Biochemist: What surface does this 63-residue minibinder cover on its target, the immunity protein Imm1 from Saccharopolyspora?

Target sequence: MSIRAGWAVVGLDGSYQGLNTTLGTPEDVAGFVEQLSDPQADSARLVHNGRPLWDAETNFPDHGVFAAVVDGFGYLSYQDATRDKAYPEGDPASEGCEFDDDDFPPGSGLPVEQFTKTLVEFLHTADRPASVTWLDLYPETAGE

Starting binder: SKEEKIEVKEIGDLVIVEVTNPKDRLKIIRAIKRLLHDAGYKVWFVERSKDGKTIWIYALRRR

In silico complex, binder last:
Amino acid sequence: MSIRAGWAVVGLDGSYQGLNTTLGTPEDVAGFVEQLSDPQADSARLVHNGRPLWDAETNFPDHGVFAAVVDGFGYLSYQDATRDKAYPEGDPASEGCEFDDDDFPPGSGLPVEQFTKTLVEFLHTADRPASVTWLDLYPETAGE
Amino acid sequence: SKEEKIEVKEIGDLVIVEVTNPKDRLKIIRAIKRLLHDAGYKVWFVERSKDGKTIWIYALRRR
């Protein structure tokens, strides 16, 4: 099983470079986390090939998973066909961050080592990682 | 100079909202996410074109 990760880096000249990679091993996940630690990286979309498609005609996945690394914290959001969007109960010192795909709430950031292990769990299980507690903040971002 | 344009496409339960030349990208994304949520959709993700001028918001009808 593998994860297809897609994100982008915005250069100092305003250039927008799309990036993607395939994560098949824990070492691949560790390297990916390092790439997201770049201050110019935006959030990544993760698609796990071990999960079914929602719609085979459009090749639409049955899940929406996003990741970001900001200021030493890894942020994660997870939703699928049976689970509404949720965020980990993370470190209270994490300040959150905002991207097109997700507004990761304050307190949802995991220390980078725990974040990496959480992504490795997602790689191996194709399911929402059970090693962290998940908080349903839906529809906090929609109810503003 | 270029006009902000919003187009909606439906494919079964999937809705794609295309925004061209957004005046304020984060503001319009949040507004569209709210409208889709209130209309009974789950917003899955947002894509951006390589030149950054086009955004696509993907949502599924809630079951």

Structural biologist: It covers an acidic stretch around target D100 and D101, and an aromatic patch formed by target W54, F60 and F66. Every structure and binding effect here is a computer prediction, not a measurement. Each binder mutant is built on, and compared with, the best design so far, the reference.

Biochemist: What does K42L do?

Structural biologist: It is predicted to be beneficial and becomes the reference. The loop lysine forms a salt bridge with target D84 and a hydrogen bond to the target D80 backbone, whereas leucine only grazes that area. Binder E47 also loses its salt bridge to target R45, so the contacts don't explain the gain.

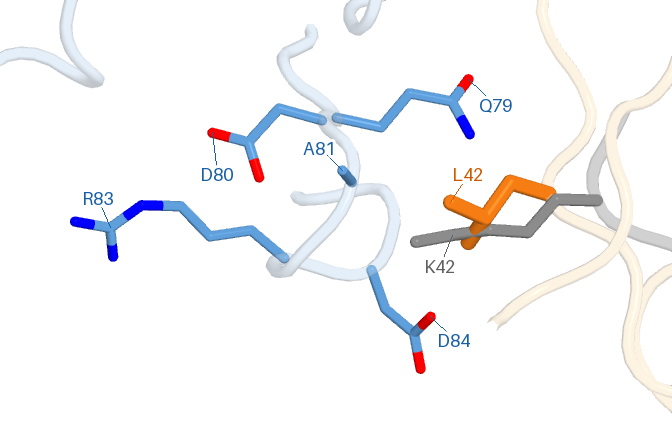
K42L beside target Q79, D80 and D84, with the old side chain gray, the new one orange and target residues blue. The close-ups each come from a single predicted structure, whose polar contacts are dashed; some don't hold up in repeat predictions, and the text doesn't count them.

Biochemist: And I29E+R34K, in the helix?

Structural biologist: Predicted binding is far weaker, and the mutant cannot be placed reliably. In the reference, binder I29 rests on target D100, and binder R34 pairs with target E140. Glutamate beside an aspartate could be repelled, though either edit may contribute.

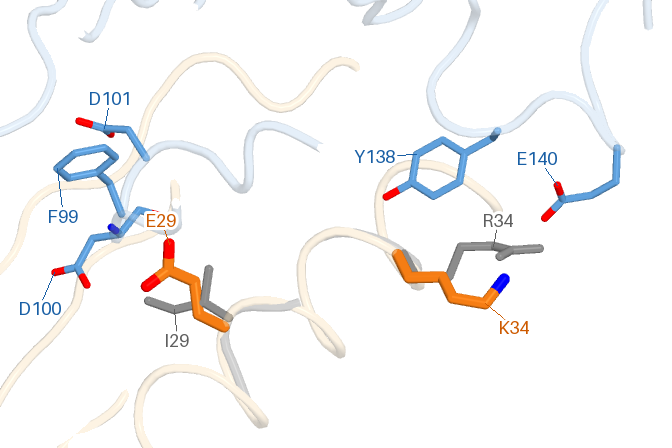
I29E+R34K laid onto the reference pose, near target D100, Y138 and E140.

Biochemist: How about V46H+R63I?

Structural biologist: That pair is predicted to be severely damaging, leaving the binding mode uncertain. Binder V46, in the third strand, lies against target D100 and D101 and hydrogen-bonds to the latter through its backbone. Binder R63 only brushes target W54, so I suspect histidine disturbs the strand's fit.

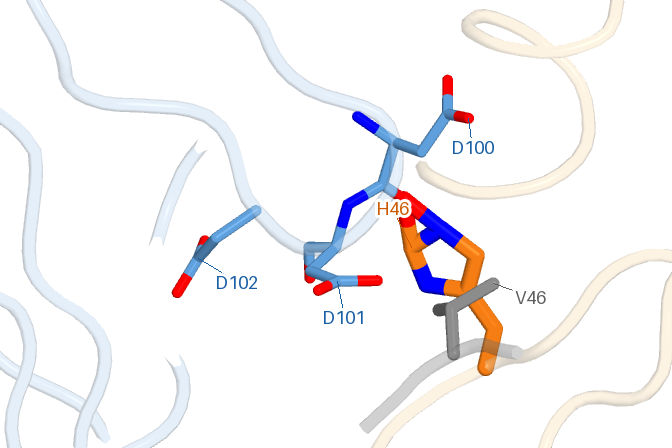
V46H next to target D100, D101 and D102.

Biochemist: What happens with W44Q+F45Y?

Structural biologist: Together they are predicted to stabilize the complex, and both are kept. Glutamine in the loop gives up most of tryptophan's contacts, retaining target F60. Tyrosine in the strand meets target R45, F60 and F66 as phenylalanine does, and binder L42 settles against target Q79. Less bulk may let the loop seat better, but neither edit can be credited alone.

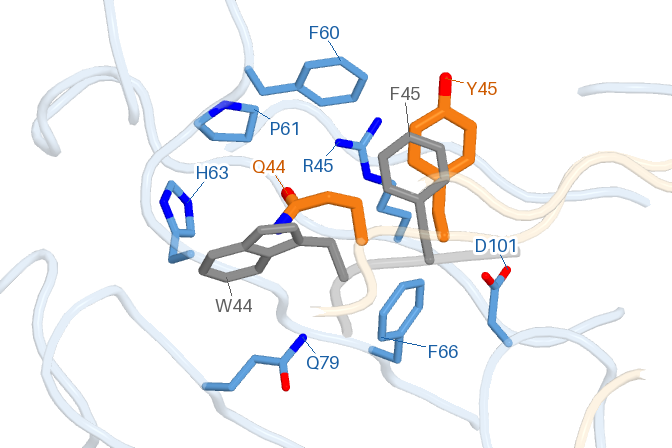
W44Q+F45Y among target R45, F60, F66 and Q79.

Biochemist: What about R25N+L42I?

Structural biologist: It is predicted to be strongly deleterious, with no dependable placement on the target. Asparagine cannot keep the salt bridge from binder R25 to target D100, and isoleucine's branching may fit poorly where binder L42 meets target W54 and Q79.

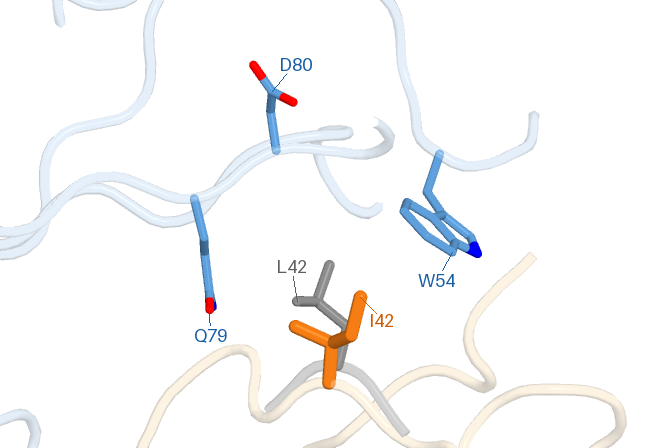
L42I superimposed on the reference pose, with target W54, Q79 and D80.

Biochemist: And L14F+Q44W?

Structural biologist: Predicted binding is weaker, so the reference stands. Phenylalanine in the second strand touches target T58 as well as F60. Tryptophan trades target F60 for W54, D62, H63, Q79 and a hydrogen bond to the P61 backbone, while binder L42 leaves target Q79. The large rings reach further but may displace their neighbours.

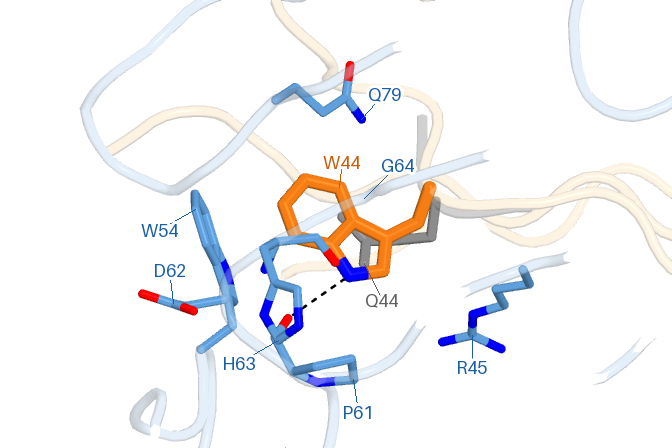
Q44W amid target W54, P61, D62, H63 and Q79.

Biochemist: What does R62S do, near the binder's C-terminus?

Structural biologist: It is predicted to destabilize the complex. Arginine forms a salt bridge with target D84, while serine finds no lasting partner. Binder L42 and V46 also lose some packing, so the charge pair probably helps steady the wider interface.

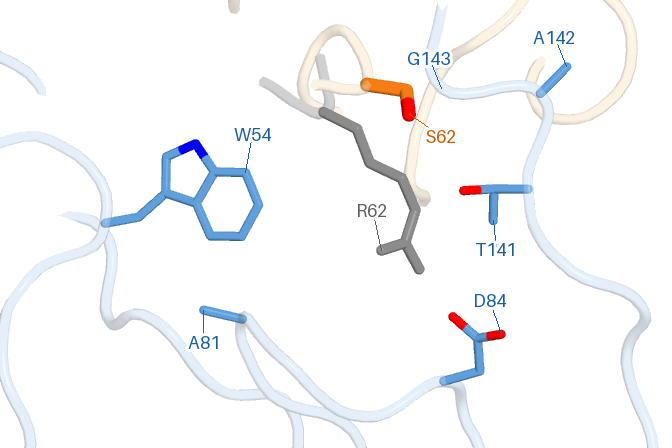
R62S with target W54, A81 and D84.

Biochemist: How does V43L+L60V fare?

Structural biologist: This mutant is predicted to be advantageous and becomes the reference. Binder V43 offers just a backbone hydrogen bond to target Q79; leucine keeps it and nestles among target W54, F60, D62, H63, Q79 and D80. Binder V60 retains target W54 and F60 but loses T58. Some nearby packing goes, and binder K50 gains a backbone hydrogen bond with target Y16. Leucine's longer reach is a plausible cause, though the edits come together.

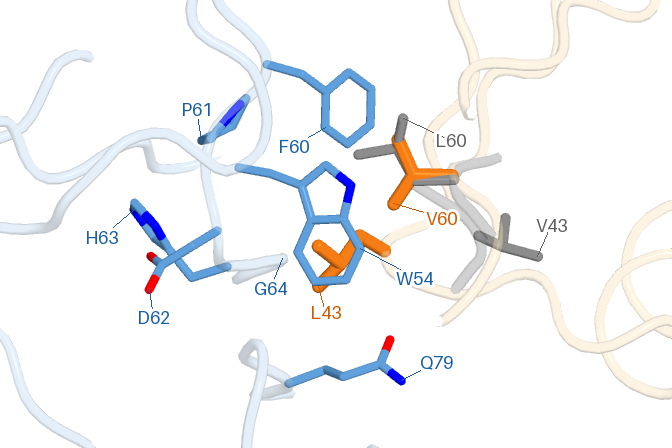
V43L+L60V against target W54, F60, H63 and Q79.

Biochemist: And L43A?

Structural biologist: Predicted binding is much weaker. Alanine merely skims target Q79, losing leucine's packing and backbone hydrogen bond, and the bond to target Y16 goes too. This single edit suggests that the site needs filling by a sizeable nonpolar side chain.

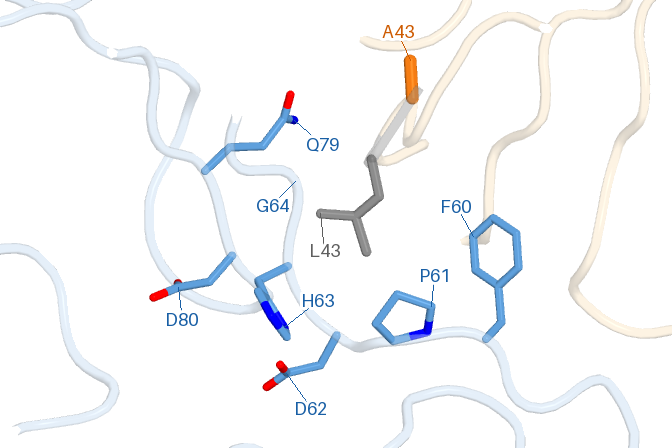
L43A facing target F60, D62, H63 and Q79.

Biochemist: What of I29H+R63W?

Structural biologist: It is predicted to be very damaging, and no trustworthy arrangement emerges. In the reference, binder I29 contacts target D100, while binder R63 leans on target W54 and hydrogen-bonds to its backbone. Either new ring might fit badly.

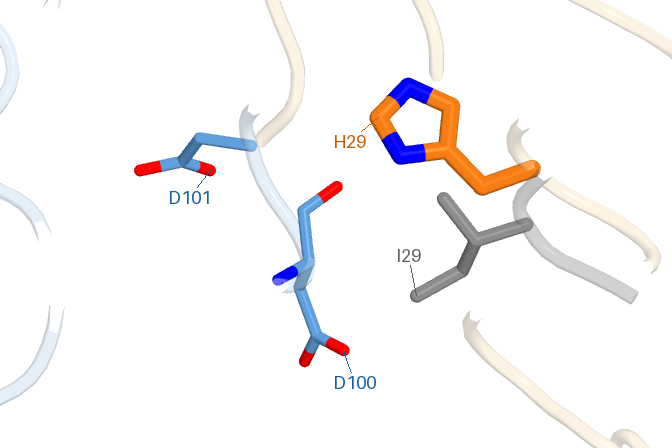
I29H alongside target D100 and D101.

Biochemist: How about I29K+R30H?

Structural biologist: The pair is predicted to destabilize the complex greatly. Lysine gains a salt bridge to target D103 and hydrogen bonds to the target F99 and D100 backbone. However, histidine reduces binder R30's salt bridge with target D103 to a hydrogen bond and packing, and binder K33 loses its bond to target D100. The new lysine may compete with existing partners.

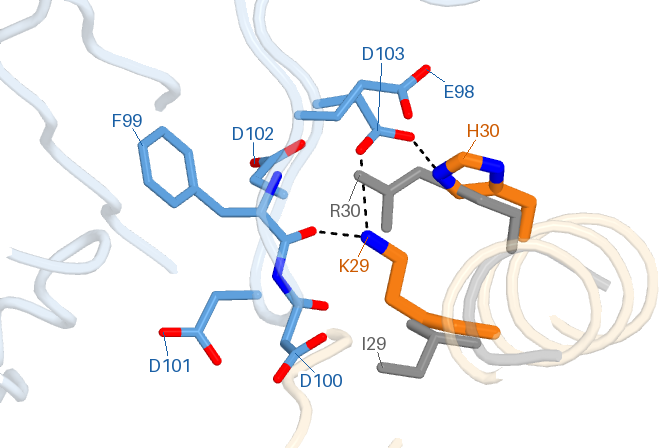
I29K+R30H along target F99, D100 and D103.

Biochemist: And K33L+R61W?

Structural biologist: That is predicted to be highly deleterious. Leucine lacks the amine with which binder K33 hydrogen-bonds to the backbone of target D100 and D101. Binder W61 gains a backbone bond to target W54, but the binder shifts, and its L43 leaves target W54, F60 and D62. Losing the helix's anchor may be responsible.

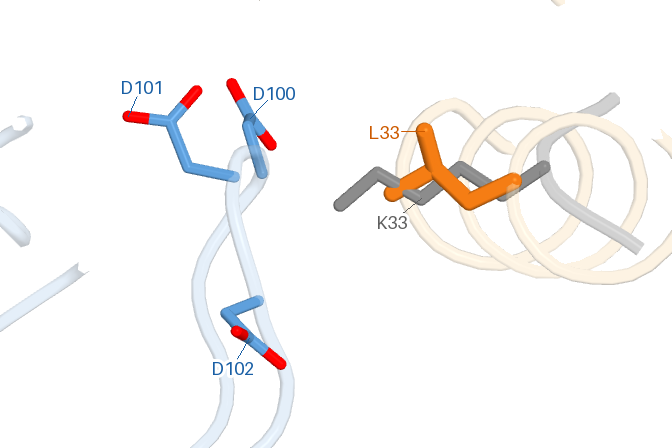
K33L near target D100, D101 and D102.

Biochemist: What comes of L43A+Y45L?

Structural biologist: Predicted binding is far weaker. Alanine keeps only the backbone bond to target Q79, and binder L45 touches target R45 without reaching F60 or F66. Since L43A alone is already very costly, the price of removing the aromatic ring is unclear.

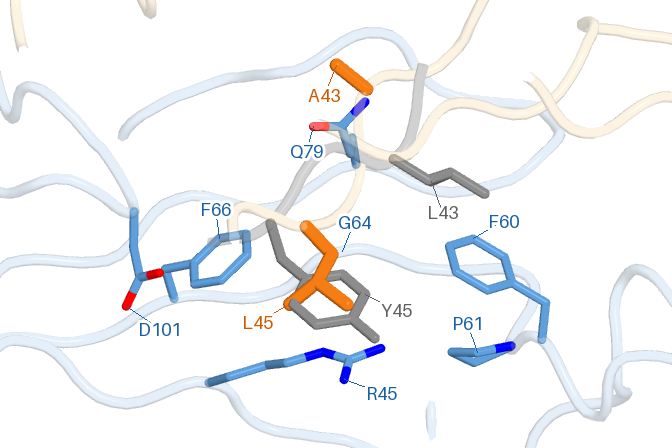
L43A+Y45L with target R45, F60, F66 and Q79.

Biochemist: What about L14T+K50P?

Structural biologist: Predicted binding is stronger, and both edits enter the reference. Threonine keeps leucine's contacts with target T58 and F60 and adds hydrogen bonds to target D55 and T58. Binder D13 also bonds to target D55 through its backbone, despite their like charges. Proline preserves the loop's backbone bond to target Y16. The new polar network is a likely reason, though proline may help by stiffening the loop.

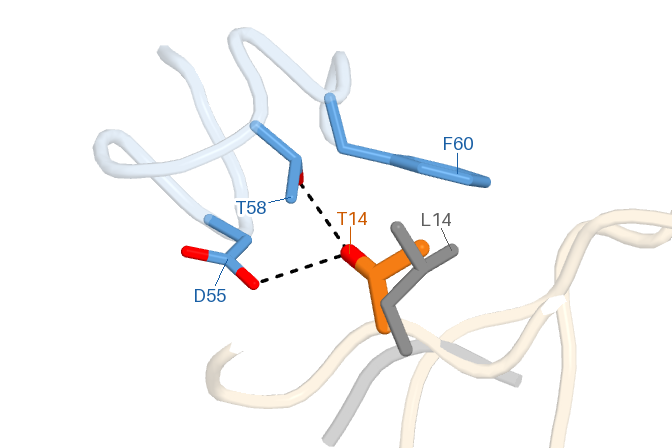
L14T beside target D55, T58 and F60.

Biochemist: And I29Q+R48P?

Structural biologist: This mutant is predicted to be severely damaging. Glutamine adds a hydrogen bond to target D100, but proline, while still touching target Y16, forfeits arginine's salt bridges to target D42 and D100. It could also distort the third strand.

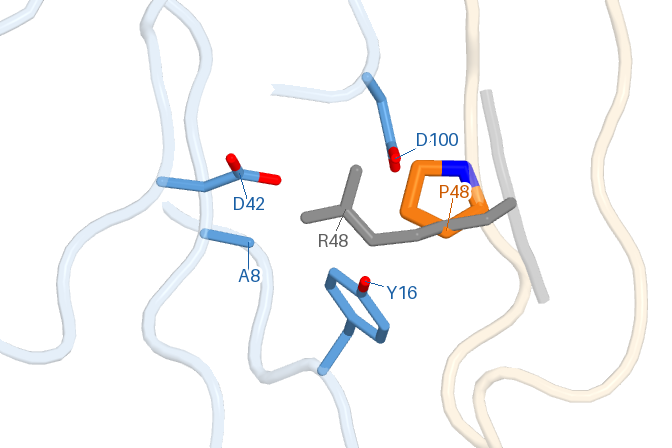
R48P among target Y16, D42 and D100.

Biochemist: How does T14H+S49W compare?

Structural biologist: It is predicted to destabilize the complex substantially. Histidine still touches target T58 but loses threonine's hydrogen bonds, and binder I11 and D13 lose their contacts nearby. Binder S49 scarcely reaches target Y16, and tryptophan makes no stable contact, which points tentatively to the edit at 14.

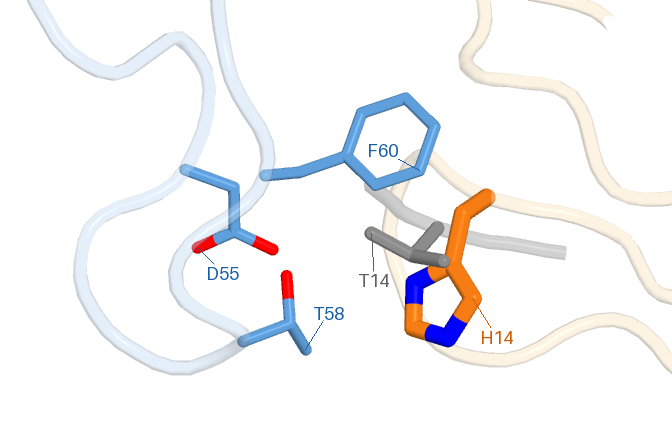
T14H next to target D55, T58 and F60.

Biochemist: What does K27A do?

Structural biologist: It is predicted to be neutral, and the reference is unchanged. Neither lysine nor alanine at this helix position holds a contact with the target, which probably explains the indifference.

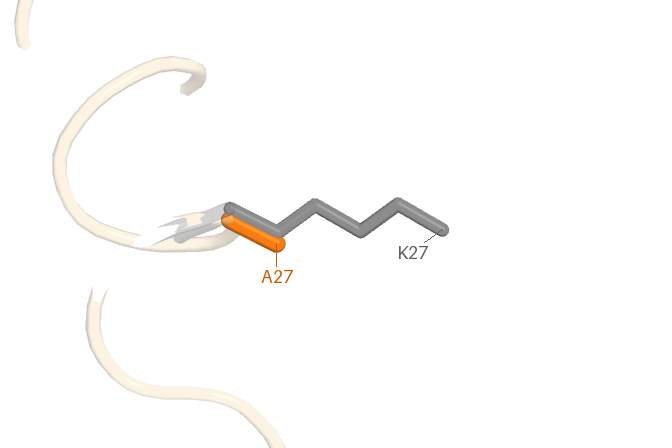
K27A, with no target residue close enough to be drawn.

Biochemist: Which design is best overall?

Structural biologist: The one carrying L14T+K42L+V43L+W44Q+F45Y+K50P+L60V. Its predicted binding is far stronger than the starting binder's, and its interface is modelled with confidence.

Final binder: SKEEKIEVKEIGDTVIVEVTNPKDRLKIIRAIKRLLHDAGYLLQYVERSPDGKTIWIYAVRRR

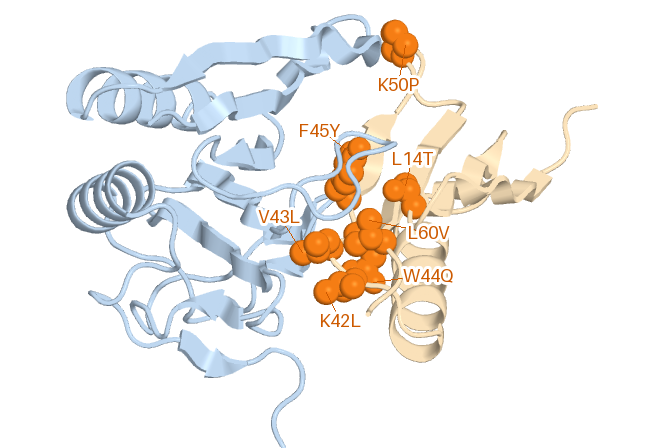
The final complex, with the target pale blue, the binder pale orange and side chains that differ from the start as orange spheres.

Biochemist: So what does this target want from a binder?

Structural biologist: Around the aromatic patch, the predictions favor fit over bulk. The clearest case is binder L43, lying among target F60, H63 and Q79. Binder L42 helps in its own right, while Q44, Y45 and V60 are supported only as parts of pairs. So is binder T14, whose small hydroxyl-bearing side chain appears to suit target D55 and T58.

Toward the acidic surfaces, they favor keeping binder R25, R30, K33, R48 and R62, although only R62 is changed in isolation. They also favor keeping nonpolar, branched binder I29 and V46 against target D100, and the backbone bonds to target Y16, Q79 and D101.

On the binder, they argue against shrinking L43 or removing those positive charges. With less certainty, because the edits are paired, they also disfavor polar or charged residues at 29, rings at 14, histidine at 46 and proline at 48.